Researcher: The target is a Bacteroidota RelE/ParE family toxin from a type II toxin-antitoxin system: MAKRKIVWTNSAKLELKEILIYWTNKTKSKTYSKKLSTSFSEAVNLLSQHPKIGRTTTTDENTRISIVRNYLIFYEATETQLIILSIWDARRDENDTDFDYT

The starting minibinder is: NEPLFQNFVRQLRGVESEDEAIALFRNASAQLKARGMKVFLQEAEDEFGGALNMLIAYPEDEPEDDDEDEFYFIVFDFRTRDLFEPLFPAQ

The predicted pose of the binder on its target:
């Protein structure tokens, strides 16, 4: 059972970088960034073998979503490739942190 | 581990082929594992078919009080020469 080749769009690569930098700077610690990066890596490897684990979007049956912690990984898969399209903060338009103390 | 990782990054800046970059990543992974680190290595591609390698490394042992500062994350896209290393220990 061969893994699909993992392909990162430039957007997804930059978004991953920005997310990890953000948490390292915000928390003054690499602990959460370590958890995120390992979780993303594990999820991407799993999806490369089992791409139908994520649900399709309601508007595009070729794009799927997998949830990793507070992030959505948008991806699509062919027989030979797993393409990571973008990574979004799942709480983008909601209160962050369960509320921003707001 | 810090000198080993910094040497690896320095070598990446001078690679002349995709095969050399892949070999550097594999060698760094093996050396970091031998020194007690957990390593995730991903041999991927960018959207134009160029080699894109990612390495994540951190200690396998349980943190005592504050060992969070030994965490490495590096991404190298050979086609564009984009090298991303912002999560290494502050030095």
């Amino acid at each position: 059972m061969a893994k699909r080749k993992i392909v990162w769009t430039n957007s997804a690569k930059l978004e991953l970088k920005e997310i990890l930098i953000y948490w390292t700077n915000k928390t003054k610690s690499k602990t959460y960034s370590k958890k995120l990066s390992t979780s993303f890596s594990e999820a991407v490897n799993l999806l490369s073998q089992h791409p139908k684990i994520g649900r399709t979007t309601t508007t595009d049956e070729n794009t799927r979503i997998s949830i990793v912690r507070n992030y959505l990984i948008f991806y699509e898969a062919t027989e030979t490739q797993l393409i990571i399209l973008s990574i979004w903060d799942a709480r983008r338009d909601e209160n962050d942190t369960d509320f921003d103390y707001t | 581990n810090e000198p080993l990782f910094q040497n690896f990054v320095r070598q990446l800046r001078g690679v002349e082929s995709e095969d050399e970059a892949i070999a550097l990543f594999r060698n760094a992974s093996a050396q970091l594992k031998a020194r007690g680190m957990k390593v995730f290595l991903q041999e991927a591609e960018d959207e134009f078919g160029g080699a894109l390698n990612m390495l994540i490394a951190y200690p396998e042992d349980e943190p005592e009080d504050d060992d969070e500062d030994e965490f490495y994350f590096i991404v190298f896209d050979f086609r564009t020469r984009d090298l991303f290393e912002p999560l290494f220990p502050a030095q």

Where do they meet?

Modeller: All structures and binding outcomes here are computed, not measured. The binder's first strand pairs with the target strand spanning Lys5 to Trp8, and its sheet lies across lysine-rich target helices, from Asn10 to Thr24 and Lys30 to Val44.

Researcher: Does D77F, in the binder's third strand, undermine what the starting design does well?

Modeller: Yes, predicted binding is far weaker. Binder Asp77 forms a salt bridge with target Lys13, which phenylalanine cannot do. That loss is a likely cause, though the variant cannot be placed reliably. The start remains the running best.

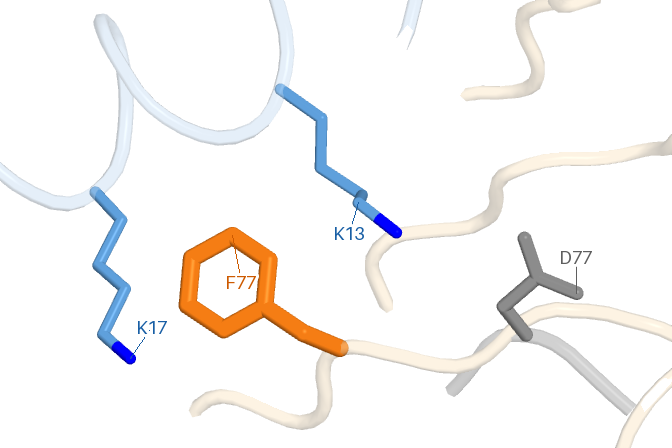
D77F overlaid on the earlier pose, with the old side chain gray, the new one orange, and target Lys13 and Lys17 blue. The close-ups each come from a single predicted structure, whose polar contacts are dashed; the text counts only contacts that most of the models share.

Researcher: By your estimate, does A44F in the first strand strengthen, weaken or preserve binding?

Modeller: It weakens it greatly, by this estimate, and is dropped. Binder Ala44 rests against target Ile6, while the variant has no dependable bound arrangement. A bulky ring probably cannot fit where the strands meet.

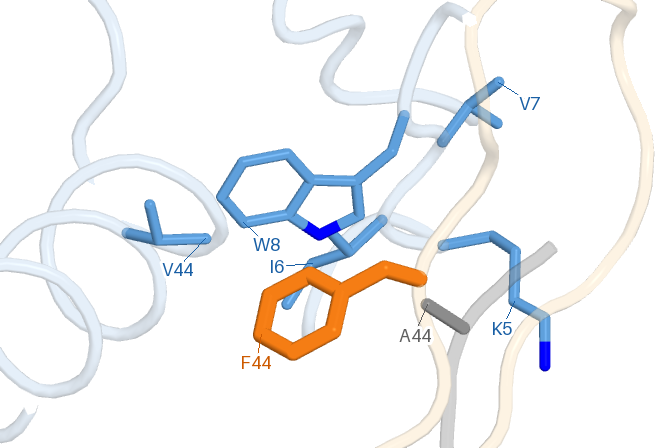
A44F overlaid on the earlier pose, beside target Lys5 to Trp8 and Val44.

Researcher: How does the loop edit D69G affect the bound state?

Modeller: The modelled complex is greatly stabilised, making this the running best. Either residue hydrogen-bonds through its backbone to target Lys30. Binder Glu47 and Asp67 gain hydrogen bonds to the backbones of target Asn10 and Lys30, respectively, although binder Tyr58 leaves target Thr38. Glycine's flexibility may let the loop settle better.

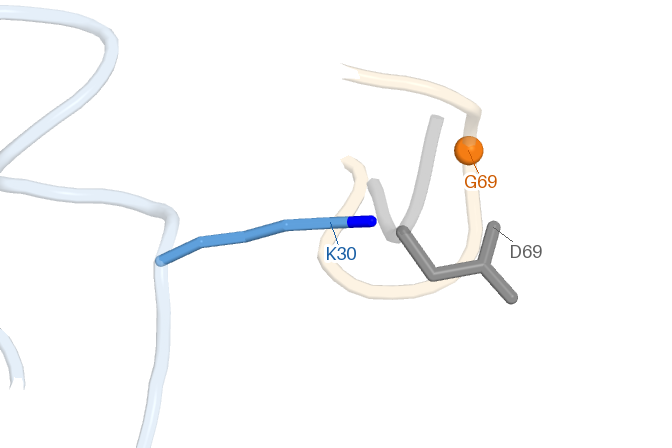
D69G near target Lys30, with the old binder overlaid on the new pose.

Researcher: What consequence does P86I have in the fourth strand?

Modeller: Predicted binding becomes stronger, and the edit is kept. In the running best, binder Pro86 has no lasting contact, whereas isoleucine meets target Leu20. Binder Ile56 and Tyr58 also reach target Thr38, and binder Glu62 pairs with target Lys30. A branched, hydrophobic residue plausibly suits both the strand and that leucine.

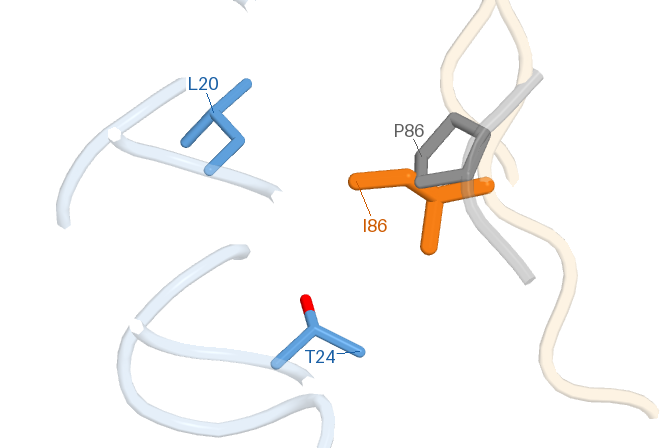
P86I beside target Leu20 and Thr24.

Researcher: Suppose E45V, I56D and F88Y enter the first, second and fourth strands together. What happens?

Modeller: Binding is expected to weaken sharply, so none is kept. Binder Val45 preserves the strand pairing and adds target Val7. Binder Asp56 trades packing against target Ser37 and Thr38 for hydrogen bonds, and binder Tyr88 retains target Lys30 but loses Thr24 and Ser29. Burying aspartate's charge may be costly, but no single edit can be blamed.

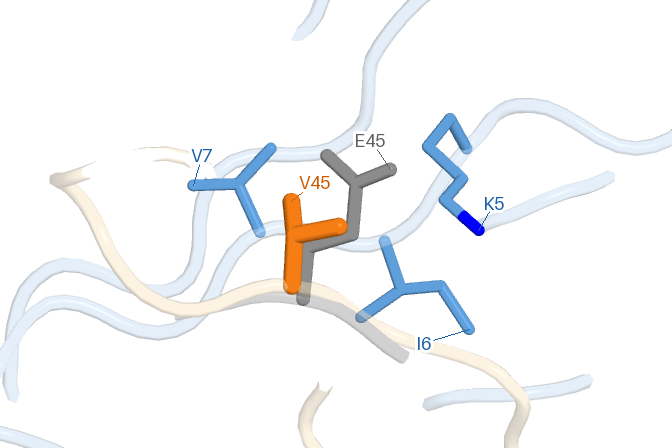
E45V beside target Lys5, Ile6 and Val7.

Researcher: After the loop edit E64D, does the binder attach better?

Modeller: No, it is predicted to attach about as before, and the running best stands. Binder Glu64 forms a salt bridge with target Lys35, which the shorter aspartate only grazes. That particular bridge seems dispensable.

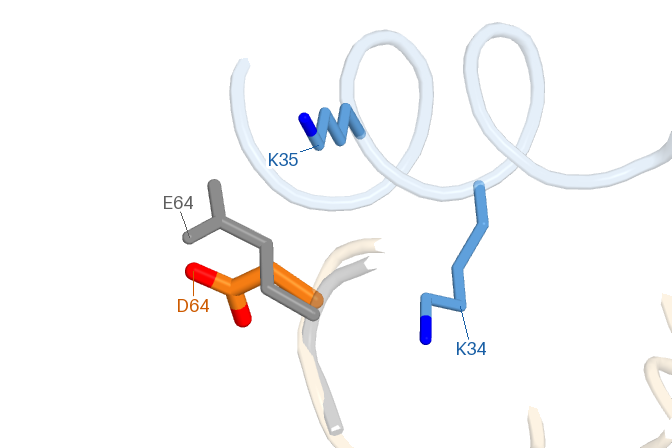
E64D beside target Lys34 and Lys35.

Researcher: Does F40M, in the first strand, undermine the running best?

Modeller: No, it keeps pace in the predictions, without replacing it. Both side chains lie against target Thr38 and Glu42, so flexible, nonpolar methionine apparently covers for the ring.

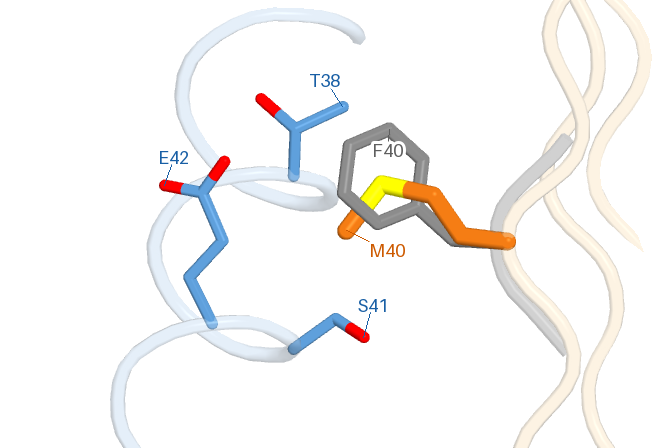
F40M beside target Thr38, Ser41 and Glu42.

Researcher: What is your estimate for E47K, in the loop after that strand?

Modeller: Computed binding weakens greatly, so binder Glu47 stays. It hydrogen-bonds to the backbones of target Trp8 and Asn10 and touches Thr9. Lysine merely brushes target Val7 and Trp8, and binder Glu43 loses its backbone bond to target Lys5. The charge reversal may loosen the paired strands.

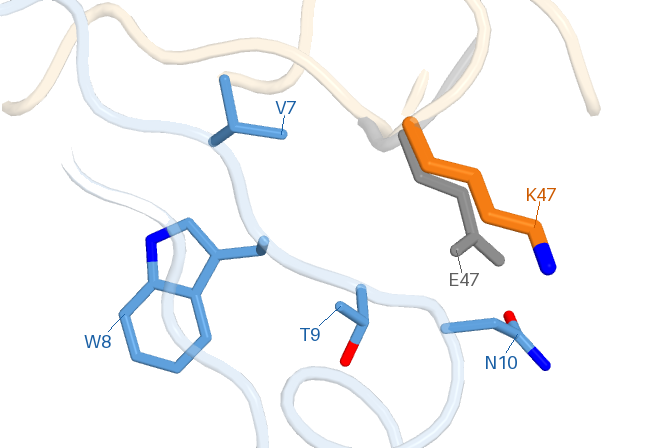
E47K beside target Val7, Trp8, Thr9 and Asn10.

Researcher: How would you characterise the bound state with Q11R, L32A and F40Y?

Modeller: It is predicted to be stabilised, and all three join the running best. Binder Tyr40 keeps the ring's packing, adds target Ser41 and hydrogen-bonds to target Glu42. Binder Asp82 gains a salt bridge with target Lys17. Positions 11 and 32, in the binder's helices, make no lasting target contact before or after. The new hydroxyl is a plausible explanation, but its effect is not isolated.

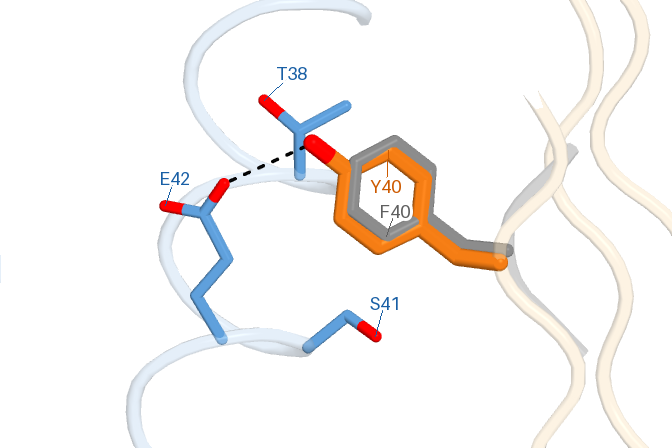
F40Y beside target Thr38, Ser41 and Glu42.

Researcher: What follows from the loop edits E2L, P63D and D66S?

Modeller: Modelled binding becomes weaker, and they are dropped. Binder position 2 stays out of contact, 63 still skims target Lys34, and 66 keeps its backbone bond to target Lys30. Binder Phe73 loses target Ser37, but the contacts offer no clear explanation.

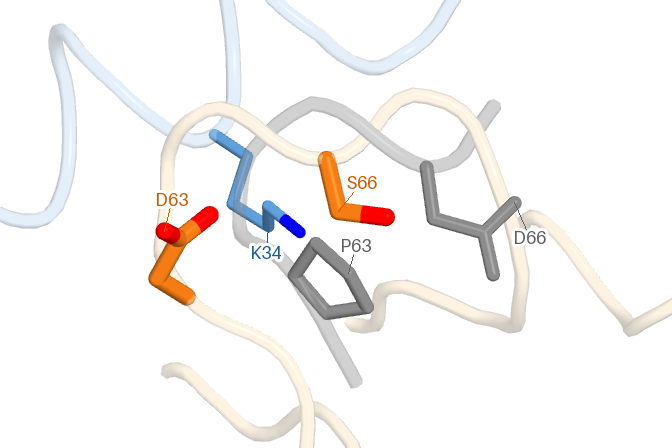
D66S and P63D with target Lys34.

Researcher: Suppose F71W goes into the third strand. What happens to binding?

Modeller: Little change is expected, and binder Phe71 stays. Tryptophan keeps the contacts with target Lys30, Ser33 and Lys34, reaches Leu20 and hydrogen-bonds to Ser37. There seems to be room for a larger ring, though no evident benefit.

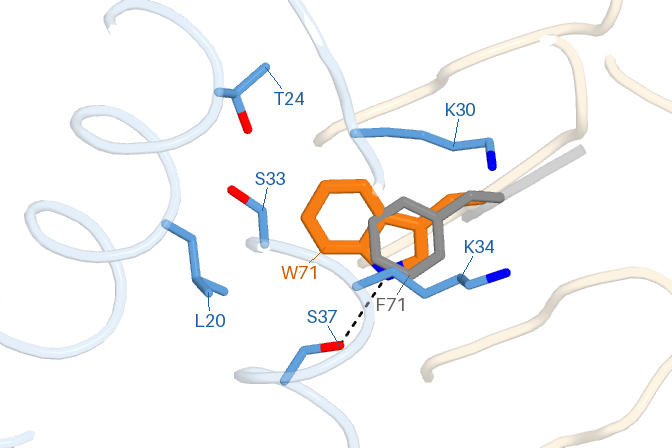
F71W among target Leu20, Thr24, Lys30, Ser33, Lys34 and Ser37.

Researcher: With E47T, I56Y and F88Y, does the design attach better?

Modeller: No, it is predicted to attach far less well and is set aside. In the running best, binder Glu47 holds target Trp8 to Asn10, binder Ile56 meets target Ser37 and Thr38, and binder Phe88 meets target Thr24 and Lys30. The variant has no trustworthy placement, so crowding at 56 is only one possibility.

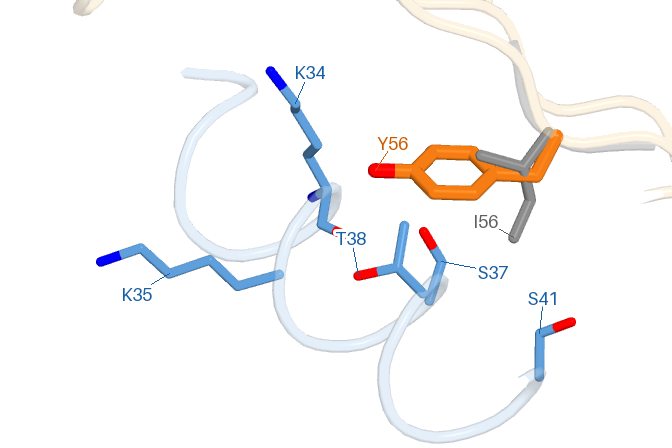
I56Y overlaid on the earlier pose, near target Lys34, Lys35, Ser37, Thr38 and Ser41.

Researcher: Do Y40D, A44R and Y58S, in the first two strands, undermine the running best?

Modeller: Yes, severely in the predictions, so none carries forward. The original residues pack against target Thr38, Ser41 and Glu42 from position 40, Ile6 from 44, and Lys34 from 58. The new arrangement is too uncertain to read. Losing the rings and putting a long, charged chain in alanine's place could each contribute.

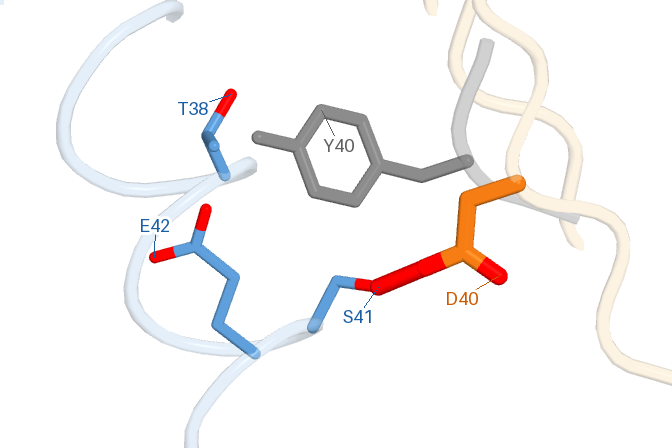
Y40D with target Thr38, Ser41 and Glu42.

Researcher: Do the strand edits E45V, F73W and I86V strengthen, weaken or preserve binding?

Modeller: They weaken it greatly, by this estimate, and are dropped. Binder Val45 again keeps the strand pairing. Binder Trp73 retains target Leu20 and exchanges Ser37 for Leu16, while binder Val86 loses isoleucine's now faint touch on target Leu20 and Thr24. Binder Asp66 and Asp82 also release target Lys30 and Lys17, respectively. Both designs containing E45V fare poorly, but neither isolates it.

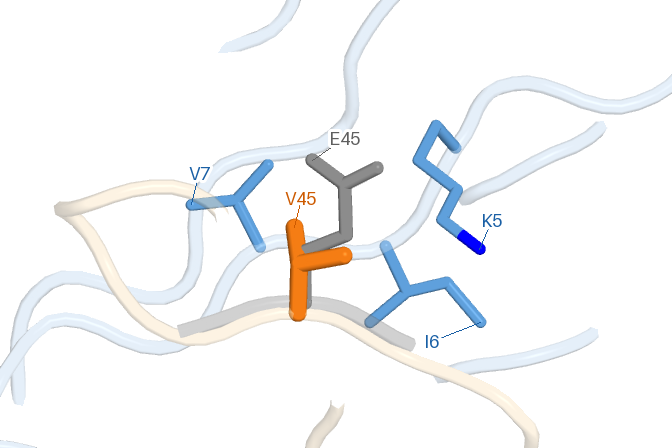
E45V with target Lys5, Ile6 and Val7.

Researcher: What is the impact of R11E, in the first helix, on the bound state?

Modeller: Its predicted stability is essentially unaltered, so binder Arg11 stays. Neither residue steadily touches the target, suggesting that charge matters little here. Binder Phe73 loses target Ser37, this time without apparent cost.

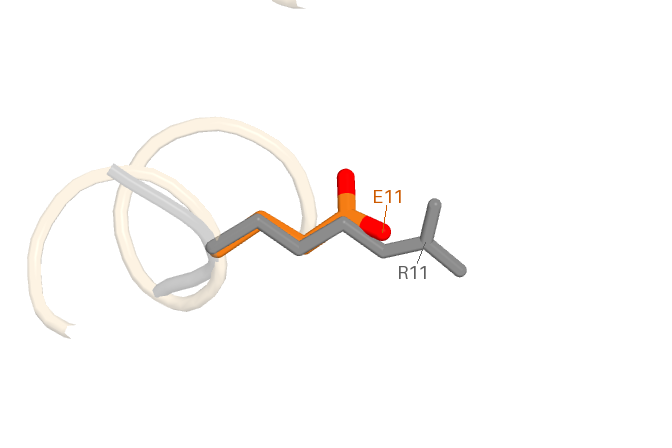
R11E, with no target residue close enough to draw.

Researcher: What does F84I, in the fourth strand, do to binding?

Modeller: Computed binding is about unchanged, and the running best stands. Binder Phe84 lies against target Lys17 and Ile21, whereas isoleucine meets Lys13 and Lys17. Binder Asp82 loses its bridge to target Lys17. Either hydrophobic residue seems adequate against lysine's nonpolar stem.

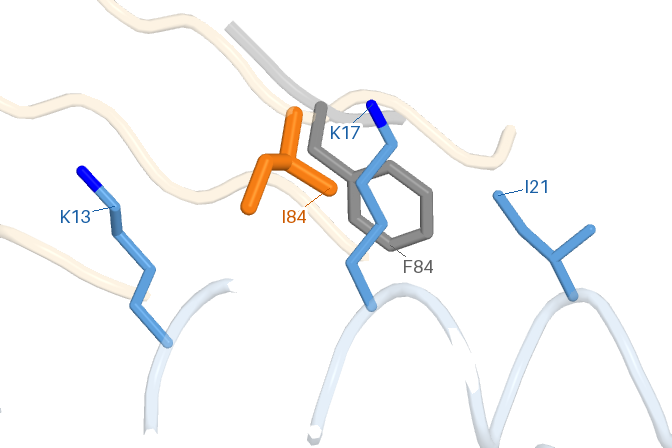
F84I beside target Lys13, Lys17 and Ile21.

Researcher: Suppose D77W is introduced into the third strand. What happens?

Modeller: Binding is expected to weaken sharply, and the edit is dropped. Tryptophan leans on target Lys13, but that lysine loses its salt bridges to both binder Asp77 and Asp82. Binder Met54 also comes away from target Trp8 and Leu16. As with D77F, aromatic bulk seems a poor substitute for a small, acidic partner.

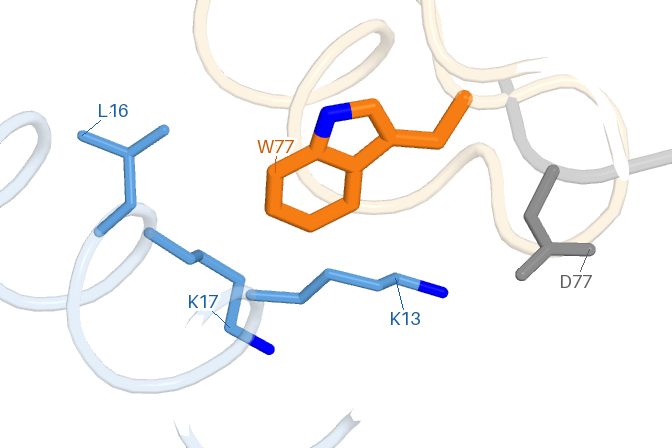
D77W beside target Lys13, Leu16 and Lys17.

Researcher: Which design is best overall?

Modeller: The one carrying Q11R, L32A, F40Y, D69G and P86I. Its interface is confidently modelled, and it is predicted to bind far better than the start: NEPLFQNFVRRLRGVESEDEAIALFRNASAQAKARGMKVYLQEAEDEFGGALNMLIAYPEDEPEDDDEGEFYFIVFDFRTRDLFEILFPAQ

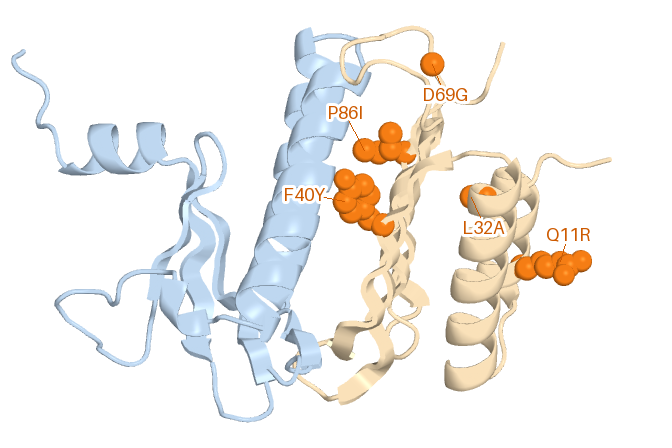
The final complex, with the target pale blue, the binder pale orange, and side chains that differ from the start as orange spheres.

Researcher: What does this target want from a binder?

Modeller: The predictions favor a binder strand paired with target Ile6 and Trp8, with a small residue at 44 and glutamate at 47. They also favor aspartate at binder position 77, which shares target Lys13 with binder Asp82.

Against the target helices, the preferred binder presents Tyr40, Ile56, Tyr58, Phe71, Phe73, Phe84 and Phe88, although several of these are only varied in combination. Methionine can stand in for phenylalanine at 40, tryptophan at 71 and isoleucine at 84. Glycine is favored over aspartate at loop position 69, and isoleucine over proline at 86.

The predictions argue against bulk at 44, lysine at 47 and aromatic rings at 77. Less certainly, they disfavor valine at 45, aspartate or tyrosine at 56, and tyrosine at 88.